# A minibinder against a DUF305 protein

The starting design is a helical minibinder of 64 residues, set against a DUF305 domain-containing protein from Micromonospora, possibly just one domain of it.

Target sequence: MIGGLDRVFLHAMTAHQERTLAIVRVAPQRIRQPGLRTLVAAVEATETDEVAQAREWLRAAGPDPGGHRHEHPDPSGAPDPVSRLRDTPAAGYDAVLVAVLVAQQRQAAELARAHLALAASPAVRDLARRIDESRTAQIRLLSALPVARVAP

Starting binder sequence: MIKEIMEYFERLLGWNFSVKNLKIIIKALEELRDSLTDPEDFEYVDKQVKKHKKKLKKKKEEDA

The structures and every effect on binding described here come from prediction, so they are plausible estimates and not measurements.

The binder lies on a mostly helical surface. Its Met1 rests on the target's Leu141, Ala144 and Leu145, and from helix 1, Ile5, Tyr8 and Phe9 reach the target's Gly35, Gln138 and Thr38, among others. The following loop places Trp15 and Phe17 against the target's Thr46, and Ser18 against its Asp49. Along helix 2, Asn21, Ile25, Leu32 and Ser35 follow the target from Asp49 back to Pro34.

Each design mutates the binder and is compared with the incumbent, the best design up to that point.

## Helices 1 and 2

The first design carries Ile5Val, and the modelled interaction gets weaker. Isoleucine, in helix 1, packs against the target's Gly35. Glycine has no side chain, so a partner must reach in to meet it, and valine, one carbon shorter, may fall short. The variant cannot be placed confidently on the target, and the starting design remains the incumbent.

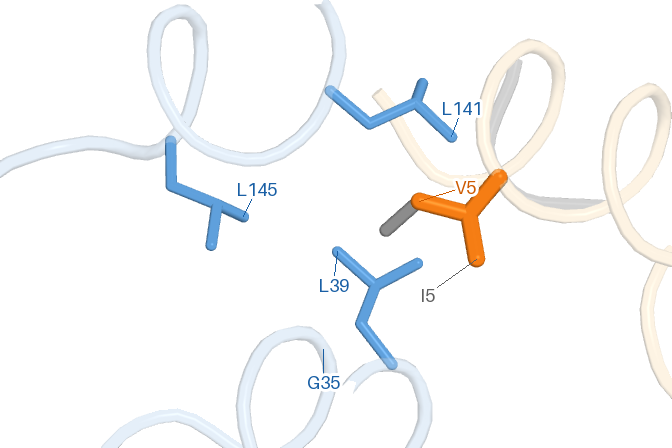
Ile5Val near the target's Gly35, Leu39, Leu141 and Leu145, with the old side chain gray, the new one orange and target residues blue. Throughout, dashed lines are the polar contacts of just the one model drawn; some don't hold up in repeat predictions, and the text doesn't count them.

Glu4Tyr/Ile24Leu leaves the modelled interaction about the same. Position 4 only grazes the target's Leu141, whether glutamate or tyrosine. In helix 2, Leu24 settles on the target's Ala41, which isoleucine hardly reached, while the binder's Trp15 loses its packing on the target's Ser134. The gain and loss may cancel, and neither mutation is kept.

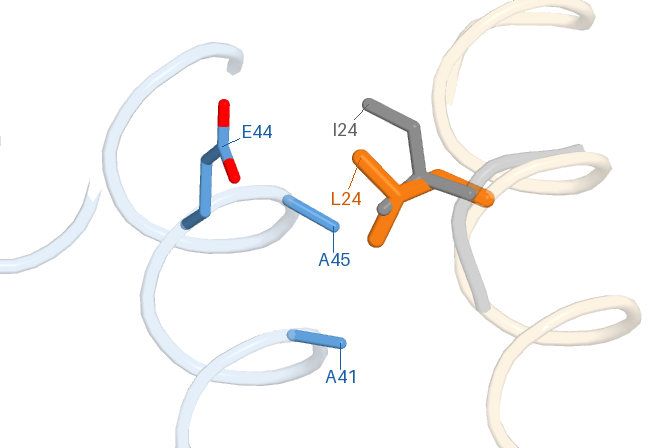
Ile24Leu beside the target's Ala41, Glu44 and Ala45.

With Tyr8Val/Ser35Tyr, the modelled interaction weakens. The binder's Tyr8 lies against the target's Ala137, Gln138 and Leu141 and hydrogen-bonds to Gln138; valine has neither that reach nor a hydroxyl. At the far end of helix 2, a bulky ring replaces the serine touching the target's Pro34. No reliable pose emerges, either change could be responsible, and both are dropped.

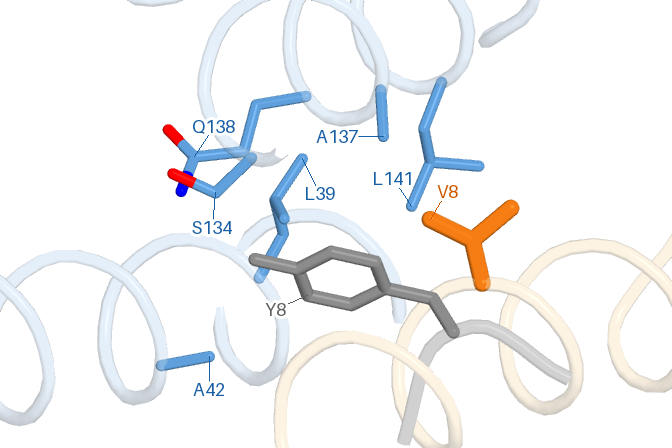
Tyr8Val among the target's Leu39, Ala42, Ser134, Ala137, Gln138 and Leu141.

## The loop and its flanking helices

Asn16Lys makes no appreciable difference to the modelled interaction. This loop asparagine only brushes the target's Asp49. A lysine could in principle pair with that carboxylate, but the variant's placement is too uncertain to show whether it does. The incumbent stays.

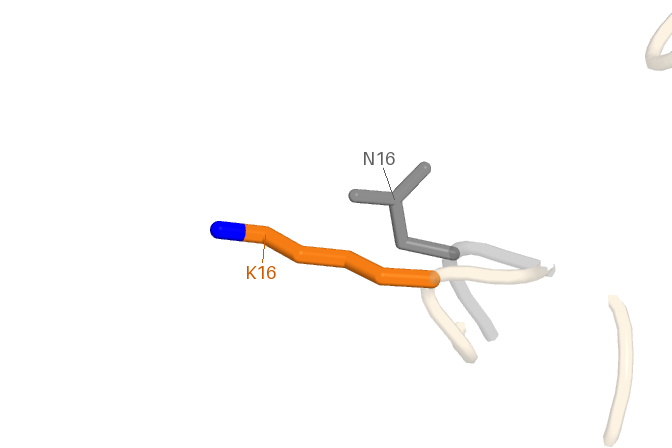
Asn16Lys, with no target residue near enough to be drawn.

Next comes Arg11Met/Trp15Tyr, and the modelled interaction gets much stronger. Arg11, in helix 1, scarcely meets the target's Ala137, and methionine makes no lasting contact. In the loop, tryptophan packs on the target's Thr46, Glu50 and Ser134, whereas tyrosine keeps only Thr46. These contacts do not explain the gain. A smaller ring may fit more easily, or losing the arginine may remove repulsion from the target's Arg130, but neither mutation is tested alone. This design becomes the incumbent.

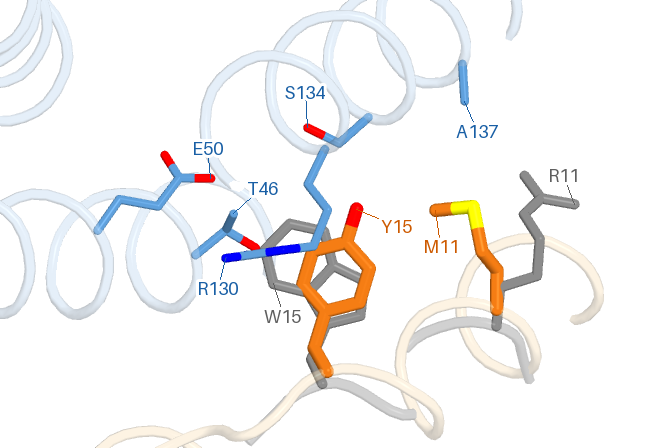
Arg11Met and Trp15Tyr with the target's Thr46, Glu50, Arg130, Ser134 and Ala137.

Phe17Tyr/Leu32Glu makes the modelled interaction much weaker. The binder's Phe17 covers the target's Ala45 and Thr46, and its Leu32 covers Pro34 and Thr38. Both mutations bring polar groups into these greasy contacts, where shedding water would be costly. That is a plausible cause, although there is no trustworthy pose to check it against. The pair is discarded.

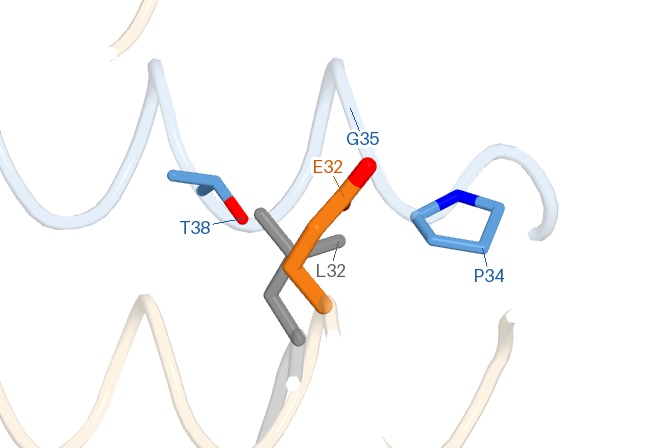
Leu32Glu next to the target's Pro34, Gly35 and Thr38.

## The hydrophobic face

Under Glu4Asn/Tyr8Trp, the modelled interaction again weakens sharply. Glu4 is marginal to the interface, while the incumbent's Tyr8 is enclosed by the target's Leu39, Ala137, Gln138 and Leu141. Tryptophan may be too broad for that space and cannot put a hydroxyl where tyrosine does. With no dependable pose and both positions changed, this remains an inference, and the incumbent stands.

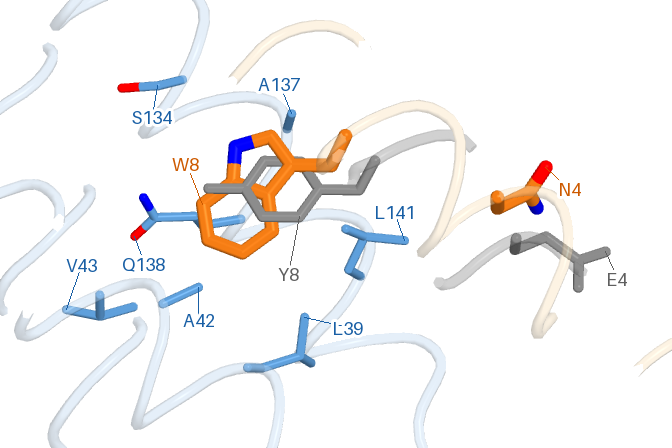
Glu4Asn and Tyr8Trp with the target's Leu39, Ala42, Val43, Ser134, Ala137, Gln138 and Leu141.

Tyr8Phe/Leu32Glu gives a weaker modelled interaction. Phenylalanine still packs on the target's Ala137, Gln138 and Leu141, but the hydrogen bond to Gln138 and the contact with Leu39 are gone. Glu32 merely skims the target's Pro34, Gly35 and Thr38, where leucine packed on Pro34 and Thr38. Either loss could matter, and neither mutation is retained.

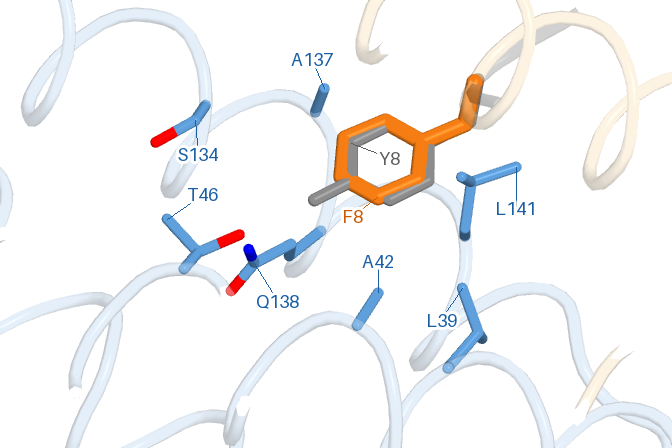
Tyr8Phe among the target's Leu39, Ala42, Thr46, Ser134, Ala137, Gln138 and Leu141.

For Phe17His/Leu32Val, the modelled interaction is far weaker. The smaller, more polar histidine holds the target's Thr46 but lets go of Ala45, and the shorter valine holds Thr38 but lets go of Pro34. The binder's Tyr15 gains a hydrogen bond to the backbone of the target's Arg130, apparently too little to offset the thinner packing. The design is set aside.

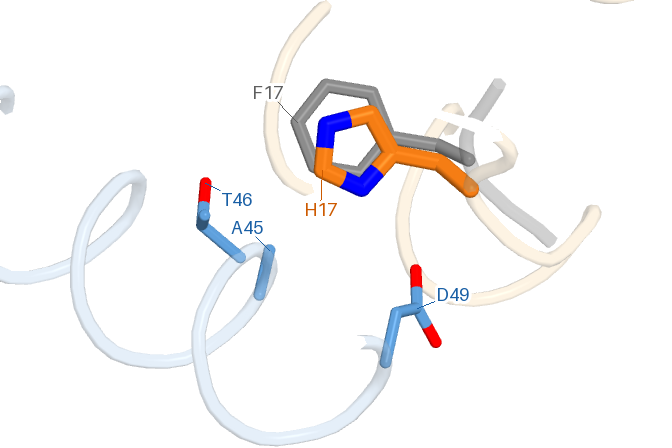
Phe17His beside the target's Ala45, Thr46 and Asp49.

Tyr8Gln, on its own, greatly weakens the modelled interaction, and the binder's placement becomes uncertain. Glutamine can form hydrogen bonds, but it has no broad, flat face to lay against the target's Leu39, Ala137 and Leu141. Taken with the valine, tryptophan and phenylalanine designs, this suggests that the site favors a ring of tyrosine's size, and perhaps its hydroxyl too. Tyr8 stays.

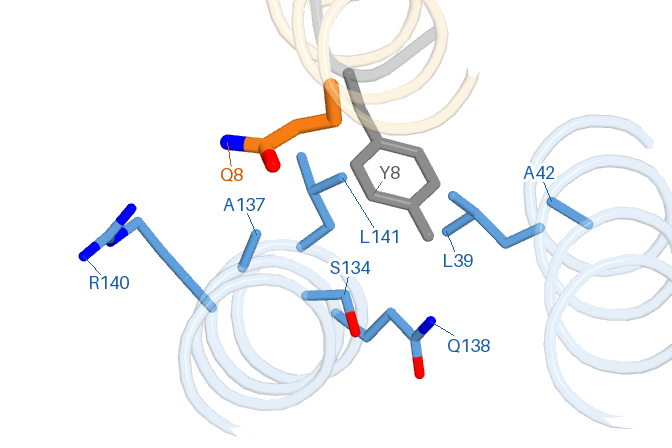
Tyr8Gln, laid onto the earlier design's pose, with the target's Leu39, Ala42, Ser134, Ala137, Gln138, Arg140 and Leu141.

The design with Leu12Glu/Leu29Val has a much weaker modelled interaction. Leu12, in helix 1, lightly touches the target's Ala42 and Thr46; glutamate packs on Thr46 and hydrogen-bonds to Ser134. In helix 2, Val29 loses leucine's faint contact with the target's Thr38. Elsewhere the binder's Tyr8 gains the target's Ala42, while Phe17 slips off Ala45. Burying a charge may cost more than the new bond returns, or the leucines may support the binder's own fold. Both leucines are kept.

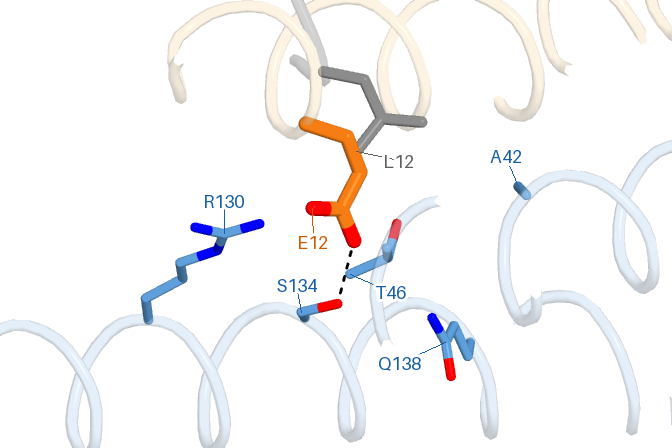
Leu12Glu among the target's Ala42, Thr46, Arg130, Ser134 and Gln138.

## Around the target's Asp49

Ser18Thr weakens the modelled interaction. The loop serine hydrogen-bonds to the target's Asp49 through both backbone and side chain, whereas threonine here hardly touches it. The binder's Phe17 now packs on Asp49, and its Asn21 stops doing so. In these surroundings, the extra methyl group seems to disturb the hydrogen-bonding geometry, and the mutation is not adopted.

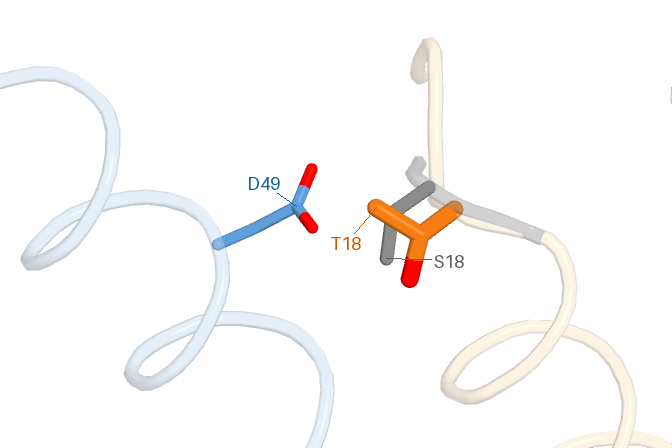
Ser18Thr and the target's Asp49.

Phe17Ala/Leu29Glu brings a steep drop in the modelled interaction. Alanine removes the ring lying over the target's Ala45 and Thr46, and glutamate puts a charge where leucine grazed Thr38. The pose is no longer well defined, and the incumbent holds. Every replacement of Phe17 has fared badly, though always alongside a mutation in helix 2, so its own share is unknown.

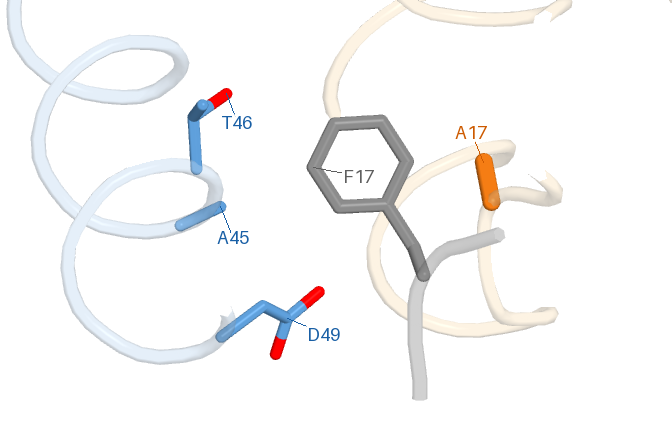
Phe17Ala with the target's Ala45, Thr46 and Asp49.

With Asn21Ser, the modelled interaction strengthens greatly. Asparagine, in helix 2, packs on the target's Ala45, Thr48 and Asp49 and hydrogen-bonds to Asp49. Serine keeps that bond and the Ala45 packing, gives up the other packing, and adds a hydrogen bond to the backbone of Ala45. The binder's Ile24 also comes to rest on the target's Ala41 and Ala45, which suggests that the shorter side chain lets helix 2 sit closer. This is the new incumbent.

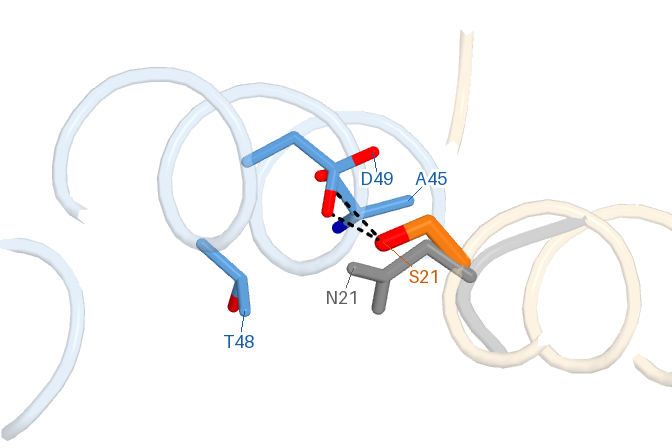
Asn21Ser beside the target's Ala45, Thr48 and Asp49.

On this background, Ser18Thr/Lys51Arg leaves the modelled interaction essentially unchanged. Threonine now preserves serine's hydrogen bonding to the target's Asp49 and packs against it too, while the binder's Tyr8 picks up the target's Leu39. Position 51, in helix 3, makes no steady contact as lysine or arginine, so that swap has little to act on. Neither mutation is carried forward.

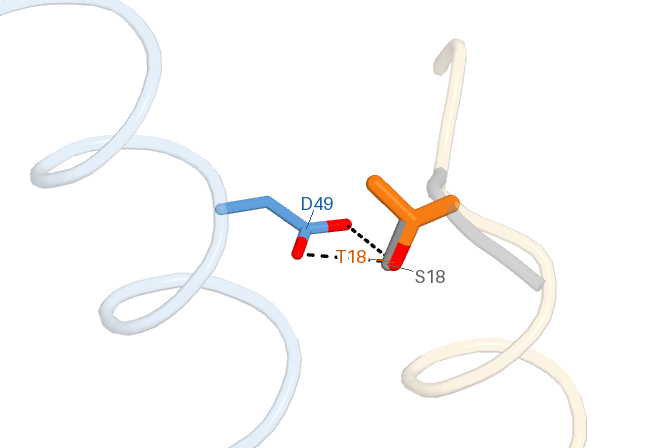
Ser18Thr alongside the target's Asp49.

## The periphery and the loop

Ser35Thr has no clear effect on the modelled interaction. In the incumbent, Ser35 has no persistent contact with the target, and threonine reaches the target's Pro34. So small a contact at the rim presumably buries too little surface to matter, and serine remains.

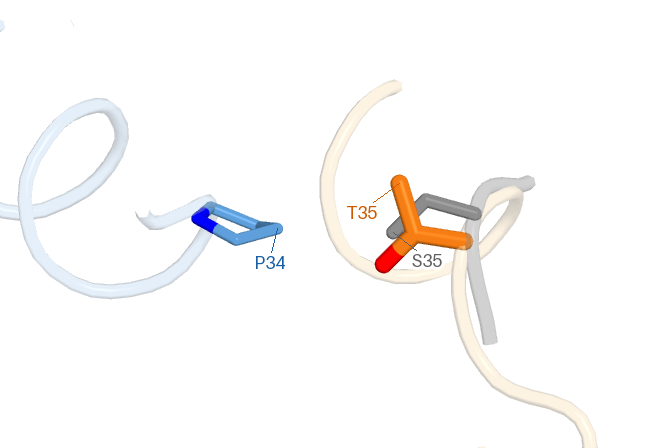
Ser35Thr near the target's Pro34.

After His52Phe, the modelled interaction is much as before. Neither ring at this helix 3 position engages the target. The binder's Tyr8 adds packing on the target's Leu39 and Ala42, without evident benefit, and the incumbent is unchanged.

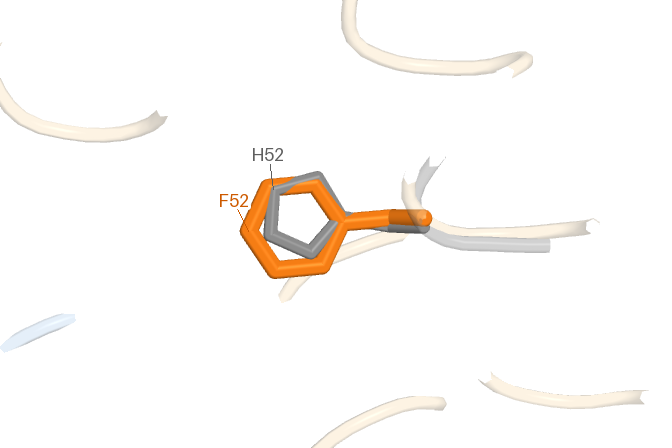
His52Phe, with no target residue within drawing range.

Ser18Thr, now applied alone to the Ser21 incumbent, leaves the modelled interaction level. Threonine again keeps the backbone and side-chain hydrogen bonds to the target's Asp49 and packs on it, and the binder's Tyr8 touches the target's Leu39. The mutation that was unfavorable beside Asn21 is thus tolerated beside Ser21, perhaps because the smaller neighbor leaves room for its methyl group. It offers no advantage and is not kept.

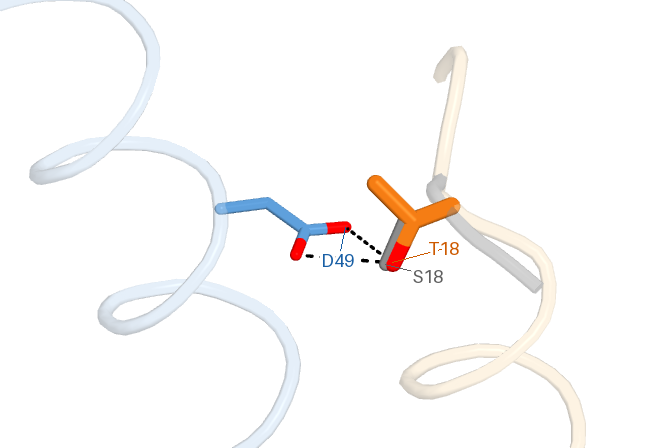
Ser18Thr shown with the target's Asp49.

## What the target wants

The best design overall is Arg11Met/Trp15Tyr/Asn21Ser, with a confidently predicted interface and a modelled interaction far stronger than at the start.

Final binder sequence: MIKEIMEYFEMLLGYNFSVKSLKIIIKALEELRDSLTDPEDFEYVDKQVKKHKKKLKKKKEEDA

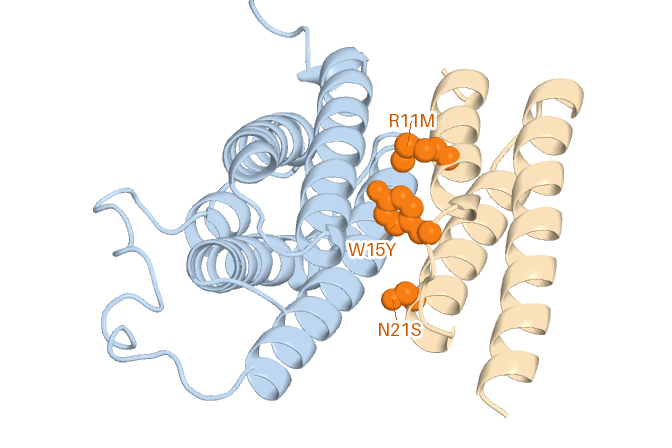
The whole final complex, with the target pale blue, the binder pale orange and the side chains that differ from the start as orange spheres.

The predictions favor a hydrophobic face anchored by well-placed hydrogen bonds. In the binder, the clearest preferences are isoleucine over valine at position 5, against the target's Gly35 and Leu39; tyrosine at 8, against Ala137, Gln138 and Leu141; and a small serine at 21, bonding to Asp49 and the backbone of Ala45. Position 18 does best with a hydroxyl side chain holding Asp49, with serine the safer choice.

Paired mutations give less direct support for Phe17 over the target's Ala45 and Thr46, for leucines at binder positions 12, 29 and 32, and for Met11 together with Tyr15, which in the final model packs on the target's Arg130 and bonds to its backbone. The binder's Met1, Phe9, Ile24, Ile25 and Ala28 complete the nonpolar face, though none is tested alone.

The predictions argue against shrinking the main hydrophobic side chains, enlarging Tyr8, or putting charge into the packed face, even where it forms a hydrogen bond. They show little to gain from the changes tried at the rim or in helix 3.